Target, major sperm protein from Strongyloidea: MFQTPSLVEFISATLEQYQCLKSWKANAKLDISPMELLWEFEQGQHNIKISNNSKVRFAIKVRCTDTDLYTVSPVTEFVDVGKSVNIAVVRSKGPLKKDKIVLCSKQVPTDEPDAAEAFKNGVPHVDVIMMDRRIRV

Starting binder, a 65-residue minibinder: VDLSKMSIEEAQDYLLSMLEEILREQAKILKSGKEPKKEIRRLRRRYKWSGREMEKLLERIINEN

Predicted structure:
């Protein structure tokens, strides 16, 4: 009688969770610039550059704490080895206040076809980009 | 153990250590060629607990910046 692969699947799942959590301490991570967006006007656009200077492919998912006020593009994307992605953060007119952009990332295989699918299971690494009003000198 | 009483970094290190221990136990089981169902169930419970704690920790990271 053939053994079920459930132990092998369990080992693989445990290793994935370990590697995800280990990446939170960021030895193999994406470079993010800037880490703070300062809004001078109620409407506008900022860009965040996500660079992969590591040896592994990533998928990213971009979230915001106020989805009515901000539009982000793209929402999900790959960041291949040695490449960069530009995230557009577009603000609709509204009161200047503190908000956050939440960048989720996970290492993915080179043949992963769908960046959004990578975020259906497991716990991603998270980076927080702060948003606030610009304070005048 | 209450991870909410730790710093984010301390909680991360605790969960990493726990997952490393689970991986070591899994490797012993694999090398043995046996399927000790009680031990595997115990490890699955610990793995599930770690997953829930990682989700809580993620929420802390988002909210505390």
């Amino acid at each position: 009688m053939f053994q079920t692969p459930s132990l092998v699947e369990f080992i693989s799942a445990t290793l994935e969770q370990y590697q995800c959590l280990k990446s939170w301490k960021a030895n193999a991570k994406l470079d993010i610039s800037p880490m703070e967006l300062l809004w001078e006007f109620e409407q506008g656009q900022h860009n965040i550059k996500i660079s992969n200077n590591s040896k592994v492919r990533f998928a990213i998912k971009v979230r915001c704490t106020d989805t009515d006020l901000y539009t982000v593009s793209p929402v999900t994307e790959f960041v291949d080895v040695g490449k960069s992605v530009n995230i557009a953060v577009v603000r609709s007119k509204g009161p200047l206040k503190k908000d956050k952009i939440v960048l989720c990332s996970k290492q993915v295989p080179t043949d992963e076809p769908d960046a959004a699918e990578a975020f259906k299971n497991g716990v991603p690494h998270v980076d927080v980009i702060m948003m606030d009003r610009r304070i005048r000198v | 153990v209450d991870l909410s009483k730790m710093s984010i970094e301390e909680a991360q290190d605790y969960l990493l250590s726990m997952l490393e221990e689970i991986l070591r136990e899994q490797a012993k089981i694999l090398k043995s060629g046996k399927e000790p169902k009680k031990e595997i169930r115990r490890l699955r419970r610990r793995y599930k607990w770690s997953g829930r704690e990682m989700e809580k920790l993620l929420e802390r990271i988002i909210n505390e910046n």

The site centred on a helical stretch of the target, from L7 to K25, and extended to a strand and loop surface around K100 and V126. The binder's first helix ran along target I11, T14, Y18 and K25, while its second crossed F10, Q17 and W24 to reach V126. All structures and outcomes here came from computation, and none was measured in an experiment. Each variant was compared with the parent, the best design up to that point, and every swap was made in the binder.

## Variant 1: Q26→A and Y47→F

Binder Q26 lay against target F10, I11 and T14 and hydrogen-bonded to T14, while Y47 covered F10, A13, T14 and Q17. The variant ranked level with the parent, which was retained. A26 lost T14, but F47 kept the tyrosine's partners. Neither the glutamine's hydrogen bond nor the tyrosine's hydroxyl seemed essential, although new contacts from binder I22 to target F10 and binder L30 to target L7 may have compensated.

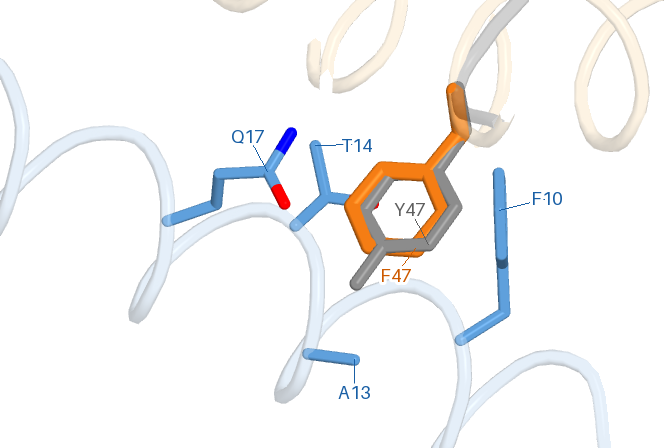
Y47→F (old side chain gray, new orange) beside target F10, A13, T14 and Q17 (blue), with the old binder laid onto the new pose. Throughout, dashed lines are the polar contacts of just the one model drawn; a bond that most other predictions lack is treated as absent in the text.

## Variant 2: E20→I and Q26→D

Binder E20 hydrogen-bonded to target Y18, and Q26 sat against F10, I11 and T14. By the model, this variant was far less likely to bind, and it was dropped. No reliable pose emerged. Isoleucine could not supply the hydrogen bond, and aspartate would have put a charge beside nonpolar groups, so either swap may have been responsible.

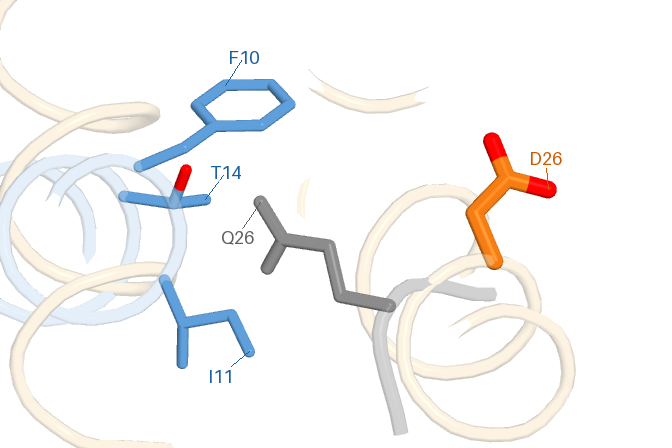
Q26→D near target F10, I11 and T14, with the variant laid onto the earlier design's pose.

## Variant 3: L58→V

Binder L58 touched target W24, P124 and V126. This single swap ranked better, and the variant became the parent. Valine kept W24 and V126 but no longer reached P124, and binder I61 moved from W24 to V126. The smaller side chain probably let the second helix settle more comfortably against this surface.

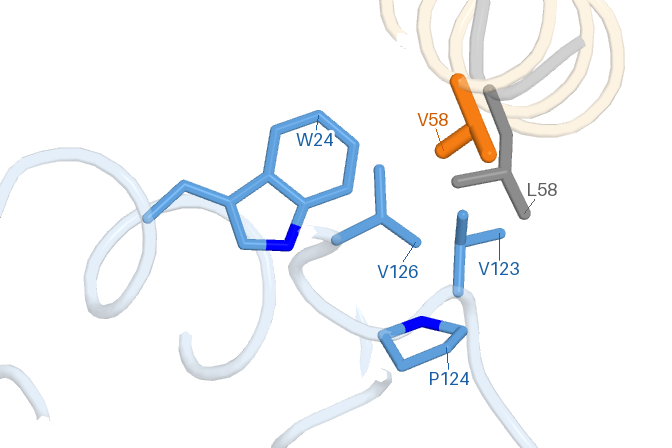
L58→V among target W24, V123, P124 and V126.

## Variant 4: E20→N and L30→F

Binder E20 made its hydrogen bond to target Y18, and L30 rested on I11. The pair ranked far worse and was discarded. The model could not place the binder with confidence. Asparagine may have been too short to reach Y18, or phenylalanine too bulky beside I11.

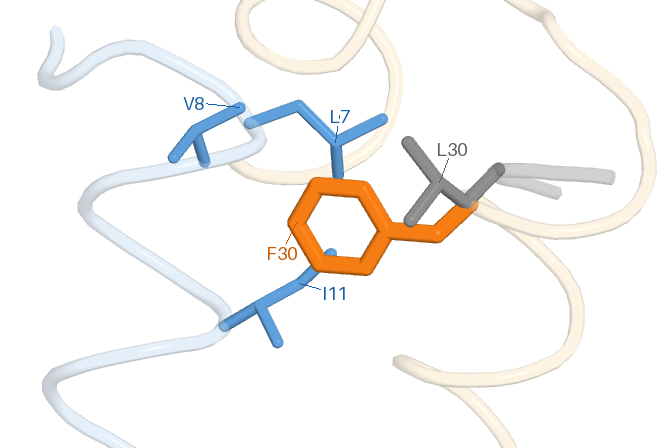
L30→F near target L7, V8 and I11, with the variant laid onto the earlier design's pose.

## Variant 5: R44→A and I61→R

In this parent, binder R44 touched target T4 and F10 and hydrogen-bonded to the backbone of P5, while I61 leaned on V126. The model judged the variant less likely to bind, so the parent stood. A44 kept only F10, and R61 added a hydrogen bond to the backbone of V126. That bond evidently did not make up for shortening one side chain and bringing a charge to a nonpolar patch, though the two costs could not be separated.

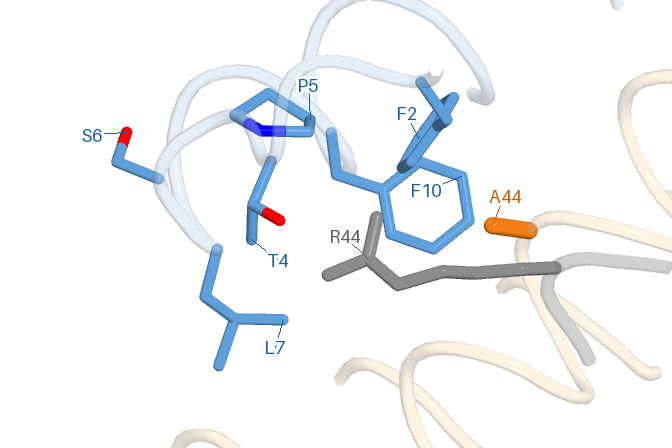
R44→A beside target F2, T4, P5, S6, L7 and F10.

## Variant 6: I29→Y and N65→W

Binder I29 only grazed target L7. The terminal N65 touched V128 and hydrogen-bonded through its own backbone to K100. This variant ranked far below the parent and was set aside. It had no dependable pose, perhaps because one or both large rings could not be accommodated at the ends of the interface.

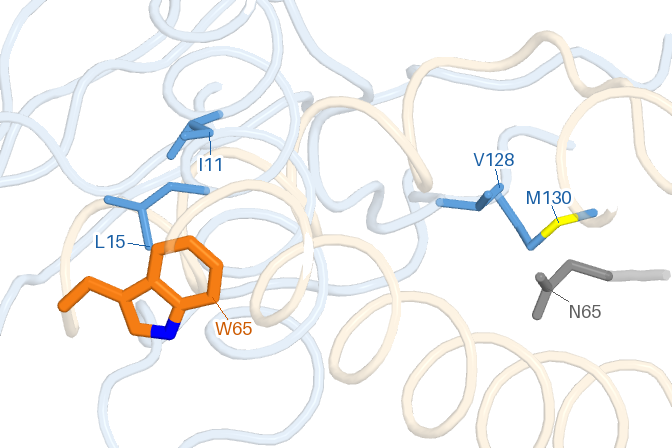
N65→W near target I11, L15, V128 and M130, with the variant laid onto the earlier design's pose.

## Variant 7: Q12→N and G51→R

Binder Q12 lay on target W24 and K25, whereas G51 hardly met Q17. The ranking was essentially unchanged, as was the parent. N12 touched L21 instead, and R51 reached Q17, G122 and V123. Meanwhile, binder Y47 and S50 lost target Q17, and binder M54 lost W24, so the gains and losses may have cancelled.

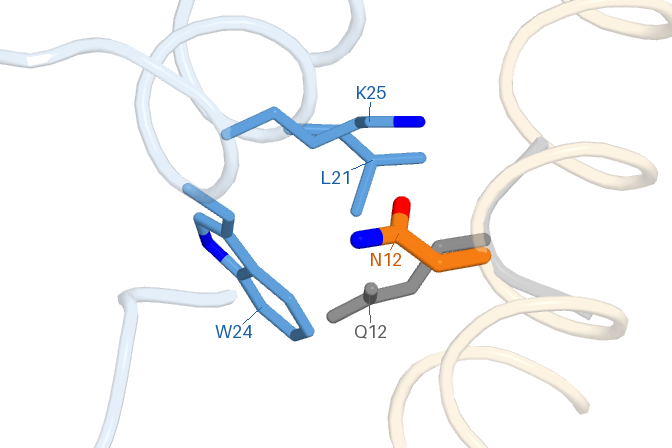
Q12→N beside target L21, W24 and K25.

## Variant 8: Y47→H and V58→L

Binder Y47 spanned target F10, A13, T14 and Q17, and V58 touched W24 and V126. The combination ranked worse and was not kept. H47 hydrogen-bonded to Q17, and L58 regained P124. Restoring leucine undid the favorable swap of variant 3 and could account for the decline, leaving the effect of histidine uncertain.

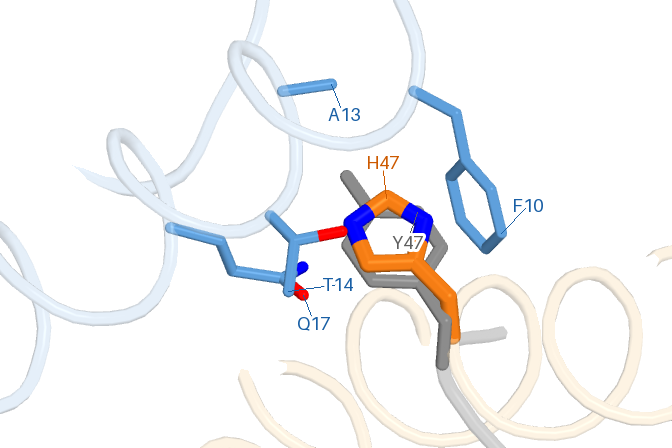
Y47→H against target F10, A13, T14 and Q17.

## Variant 9: L23→Y and M54→F

Binder L23 sat against target T14, L15 and Y18, while M54 lay among Q17, L21, W24 and V123. Binding was less likely by the model, and the parent remained. Y23 touched only I11 and L15, and F54 lost Q17. The hydrogen bonds from binder E20 to target Y18 and binder S50 to target Q17 also disappeared, suggesting that the added bulk disturbed a close fit.

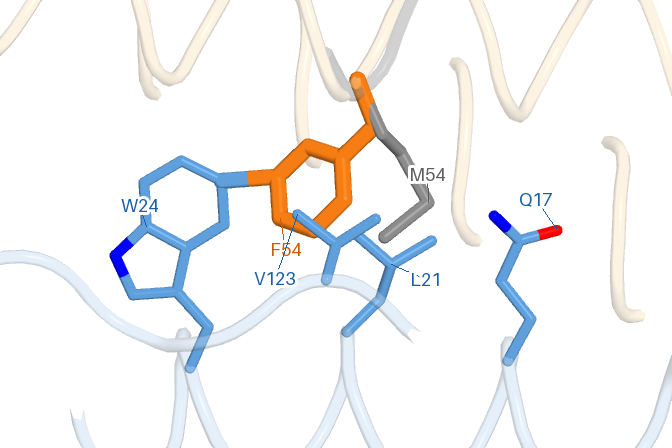
M54→F among target Q17, L21, W24 and V123.

## Variant 10: I62→D

Binder I62 rested on target V102, and its backbone hydrogen-bonded to K100. The swap ranked worse and was rejected. Aspartate found no stable partner, the pose shifted, and binder M54, V58 and I61 lost contacts with target V123 or V126. The isoleucine probably served as a nonpolar anchor for this end of the helix, a role poorly suited to a carboxylate.

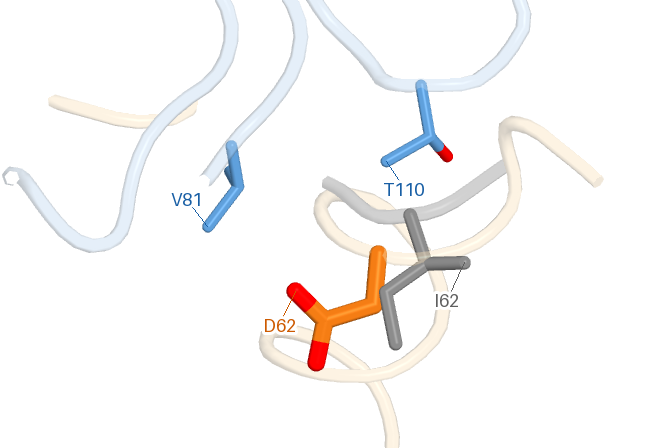
I62→D with target V81 and T110, the old binder laid onto the new pose.

## Variant 11: E9→W and L57→F

Binder E9 just brushed target K25, and L57 lay on W24. The model found this variant less likely to bind, and it went no further. W9 settled against K25, but F57 scarcely reached W24. The looser packing on W24 may have mattered, as may the removal of a negative charge near a lysine.

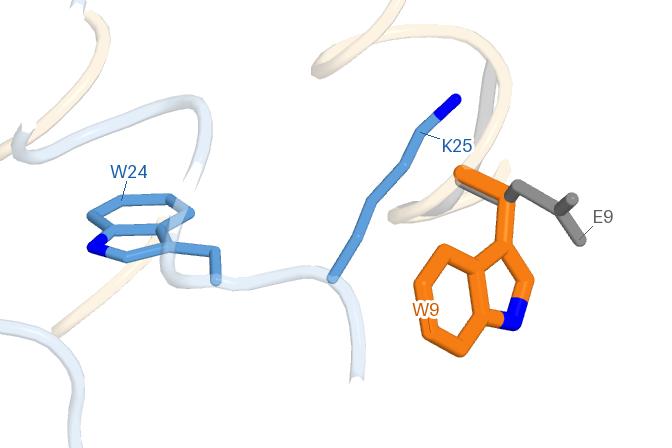
E9→W beside target W24 and K25.

## Variant 12: R44→H

Binder R44 contacted target T4, F10 and the backbone of P5. With histidine there, the design ranked about the same, and the parent kept its place. H44 touched only F10, so the arginine's reach to the target's N-terminal loop appeared dispensable. This hinted that I61→R had been the costlier swap in variant 5, although alanine was never tested alone.

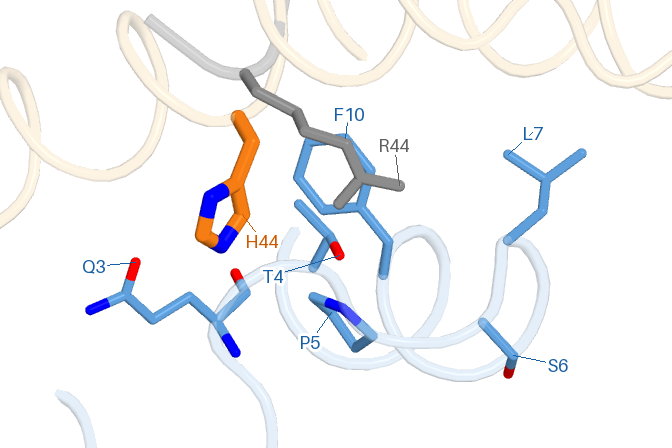
R44→H beside target Q3, T4, P5, S6, L7 and F10.

## Variant 13: R44→H and N65→L

Binder R44 again started on target T4, P5 and F10, while N65 touched V128 and made its backbone hydrogen bond to K100. The variant ranked far worse and was abandoned. H44 kept F10 and L65 kept the asparagine's contacts, yet the pose shifted. Since R44→H alone had been neutral, N65→L was the likely cause, at least in this pairing. The local contacts did not explain why.

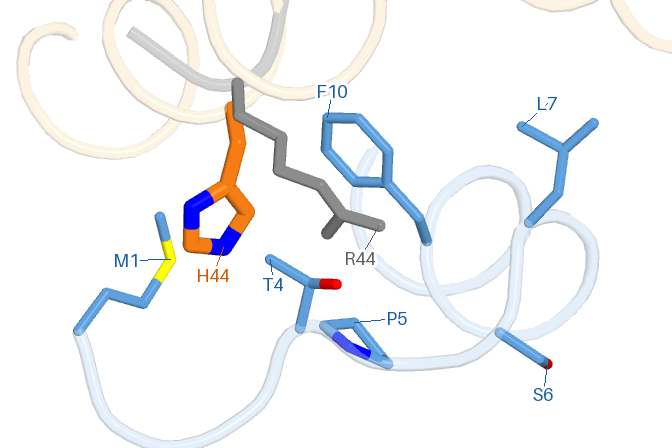
R44→H beside target M1, T4, P5, S6, L7 and F10.

## Variant 14: L16→F and L30→E

Binder L16 nestled among target Y18, L21, K22 and K25, and L30 touched I11. By the model, binding became far less likely, so neither swap was kept. No trustworthy pose was found. Phenylalanine may have crowded the space that leucine filled, and glutamate would have set a charge against I11.

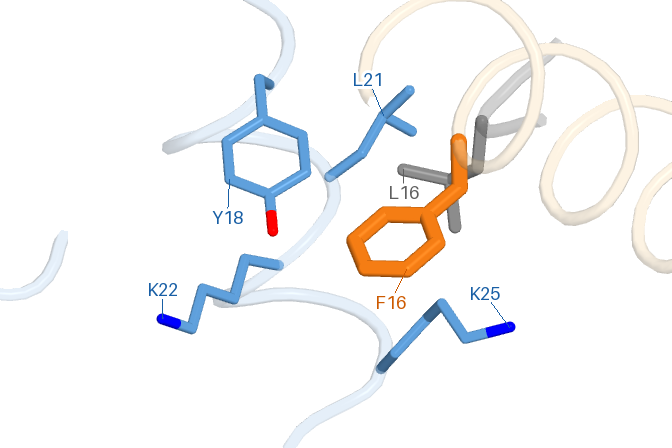
L16→F among target Y18, L21, K22 and K25.

## Variant 15: L19→M and V58→N

Binder L19 lay on target Q17 and Y18, and V58 on W24 and V126. The model rated this variant more likely to bind, and it replaced the parent with both swaps. M19 additionally reached T14, while N58 kept the valine's partners and hydrogen-bonded to the backbone of P124. Binder L15 also gained target L21, although binder S50 lost its bond to Q17. A compact amide plausibly suited an exposed loop backbone, but either swap could have driven the gain.

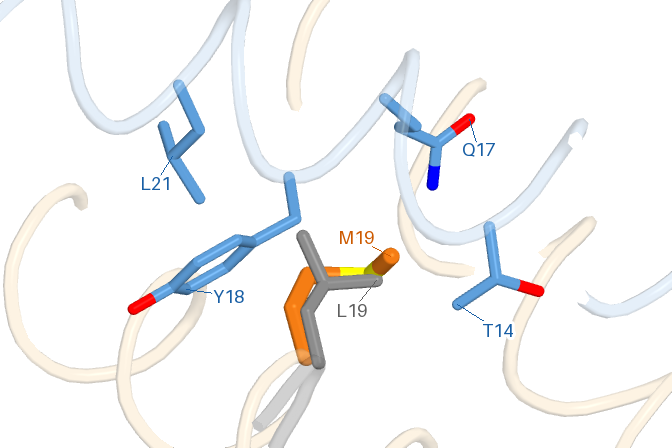
L19→M against target T14, Q17, Y18 and L21.

## Variant 16: S50→Q and N63→E

Binder S50 and N63 made only glancing contact with target Q17 and K100, respectively. There was no real change in rank, and the parent stayed. Q50 remained marginal, and E63 hydrogen-bonded to K100 through its backbone, with no salt bridge. Losses elsewhere, including that of binder L15 on target L21, may have offset the new bond.

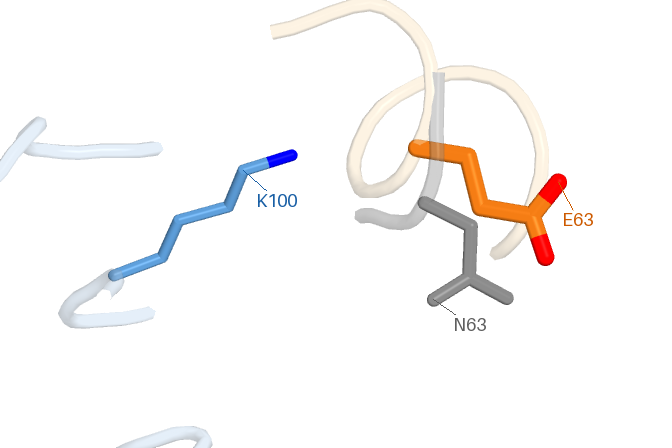
N63→E beside target K100.

## Variant 17: M19→S and L23→V

Binder M19 touched target T14, Q17 and Y18, and L23 touched T14, L15 and Y18. The pair ranked better and was carried forward as the parent. Both new residues gave up T14 but stayed on Y18, and S19 hydrogen-bonded to its backbone. Binder L16 gained target K25, and binder E35 gained L7. The new bond or a closer fit of the helix may have helped, though neither swap was tested alone.

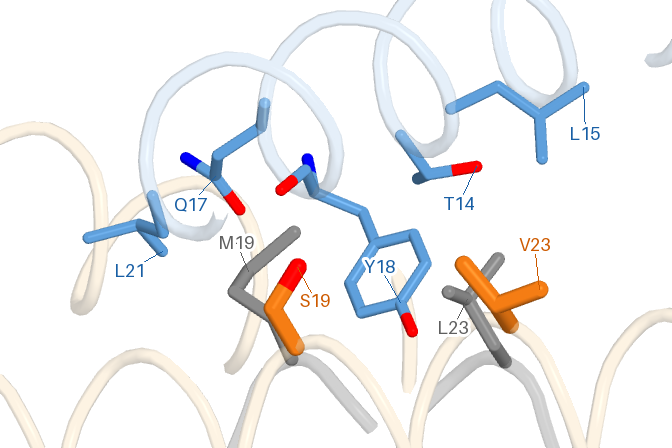
M19→S and L23→V against target T14, L15, Q17, Y18 and L21.

## Variant 18: N58→L

Binder N58 lay on target W24 and V126 and hydrogen-bonded to the backbone of P124. With leucine, the design was far less likely to bind by the model, and the parent was retained. L58 touched W24, V123 and V126 but could not form that bond, and binder E20 lost its own hydrogen bond to target Y18. As in variants 3 and 8, leucine was on the lower-ranked side of the comparison, suggesting that its shape fitted this position poorly.

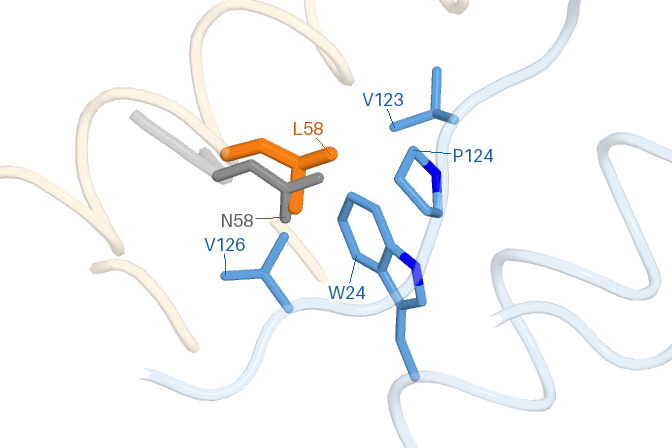
N58→L among target W24, V123, P124 and V126.

## The resulting design

The best design was variant 17, carrying L19→S, L23→V and L58→N relative to the start. It ranked far better than the starting binder, and its interface was predicted with confidence.

Final binder: VDLSKMSIEEAQDYLLSMSEEIVREQAKILKSGKEPKKEIRRLRRRYKWSGREMEKLNERIINEN

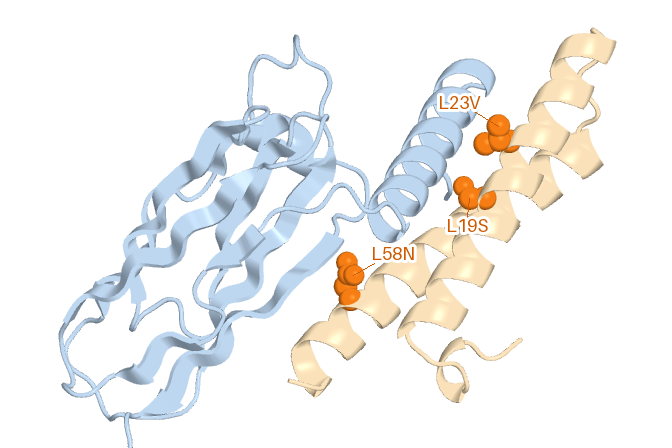
The whole final complex, with the target pale blue, the binder pale orange and the side chains that differ from the start as orange spheres.

## What the target wanted

The clearest preferences in the predictions lay along the binder's second helix. Position 58, facing target W24, P124 and V126, favored a compact side chain: valine or asparagine over leucine, with asparagine able to bond to the loop backbone. Position 62 favored isoleucine over aspartate against target V102. The best design also kept nonpolar M54, L57 and I61 near target W24 and V126, an aromatic ring at 47 over target F10, and asparagine at 65.

On the first helix, the predictions favored small side chains at 19 and 23, taken together, with serine bonding to the backbone of target Y18. Binder L16 and E20 also engaged Y18, D13 formed a salt bridge with target K25, and L30 covered target I11. Every variant that altered 16, 20 or 30 ranked far worse, although each carried two swaps.

The predictions argued against leucine at 58 or 65, a charge on the nonpolar patches, and, with the same caution about paired swaps, new bulky rings at the interface. Positions 12, 44, 50, 51 and 63 tolerated some change without benefit. Overall, close-fitting side chains and well-placed backbone hydrogen bonds were favored over added bulk.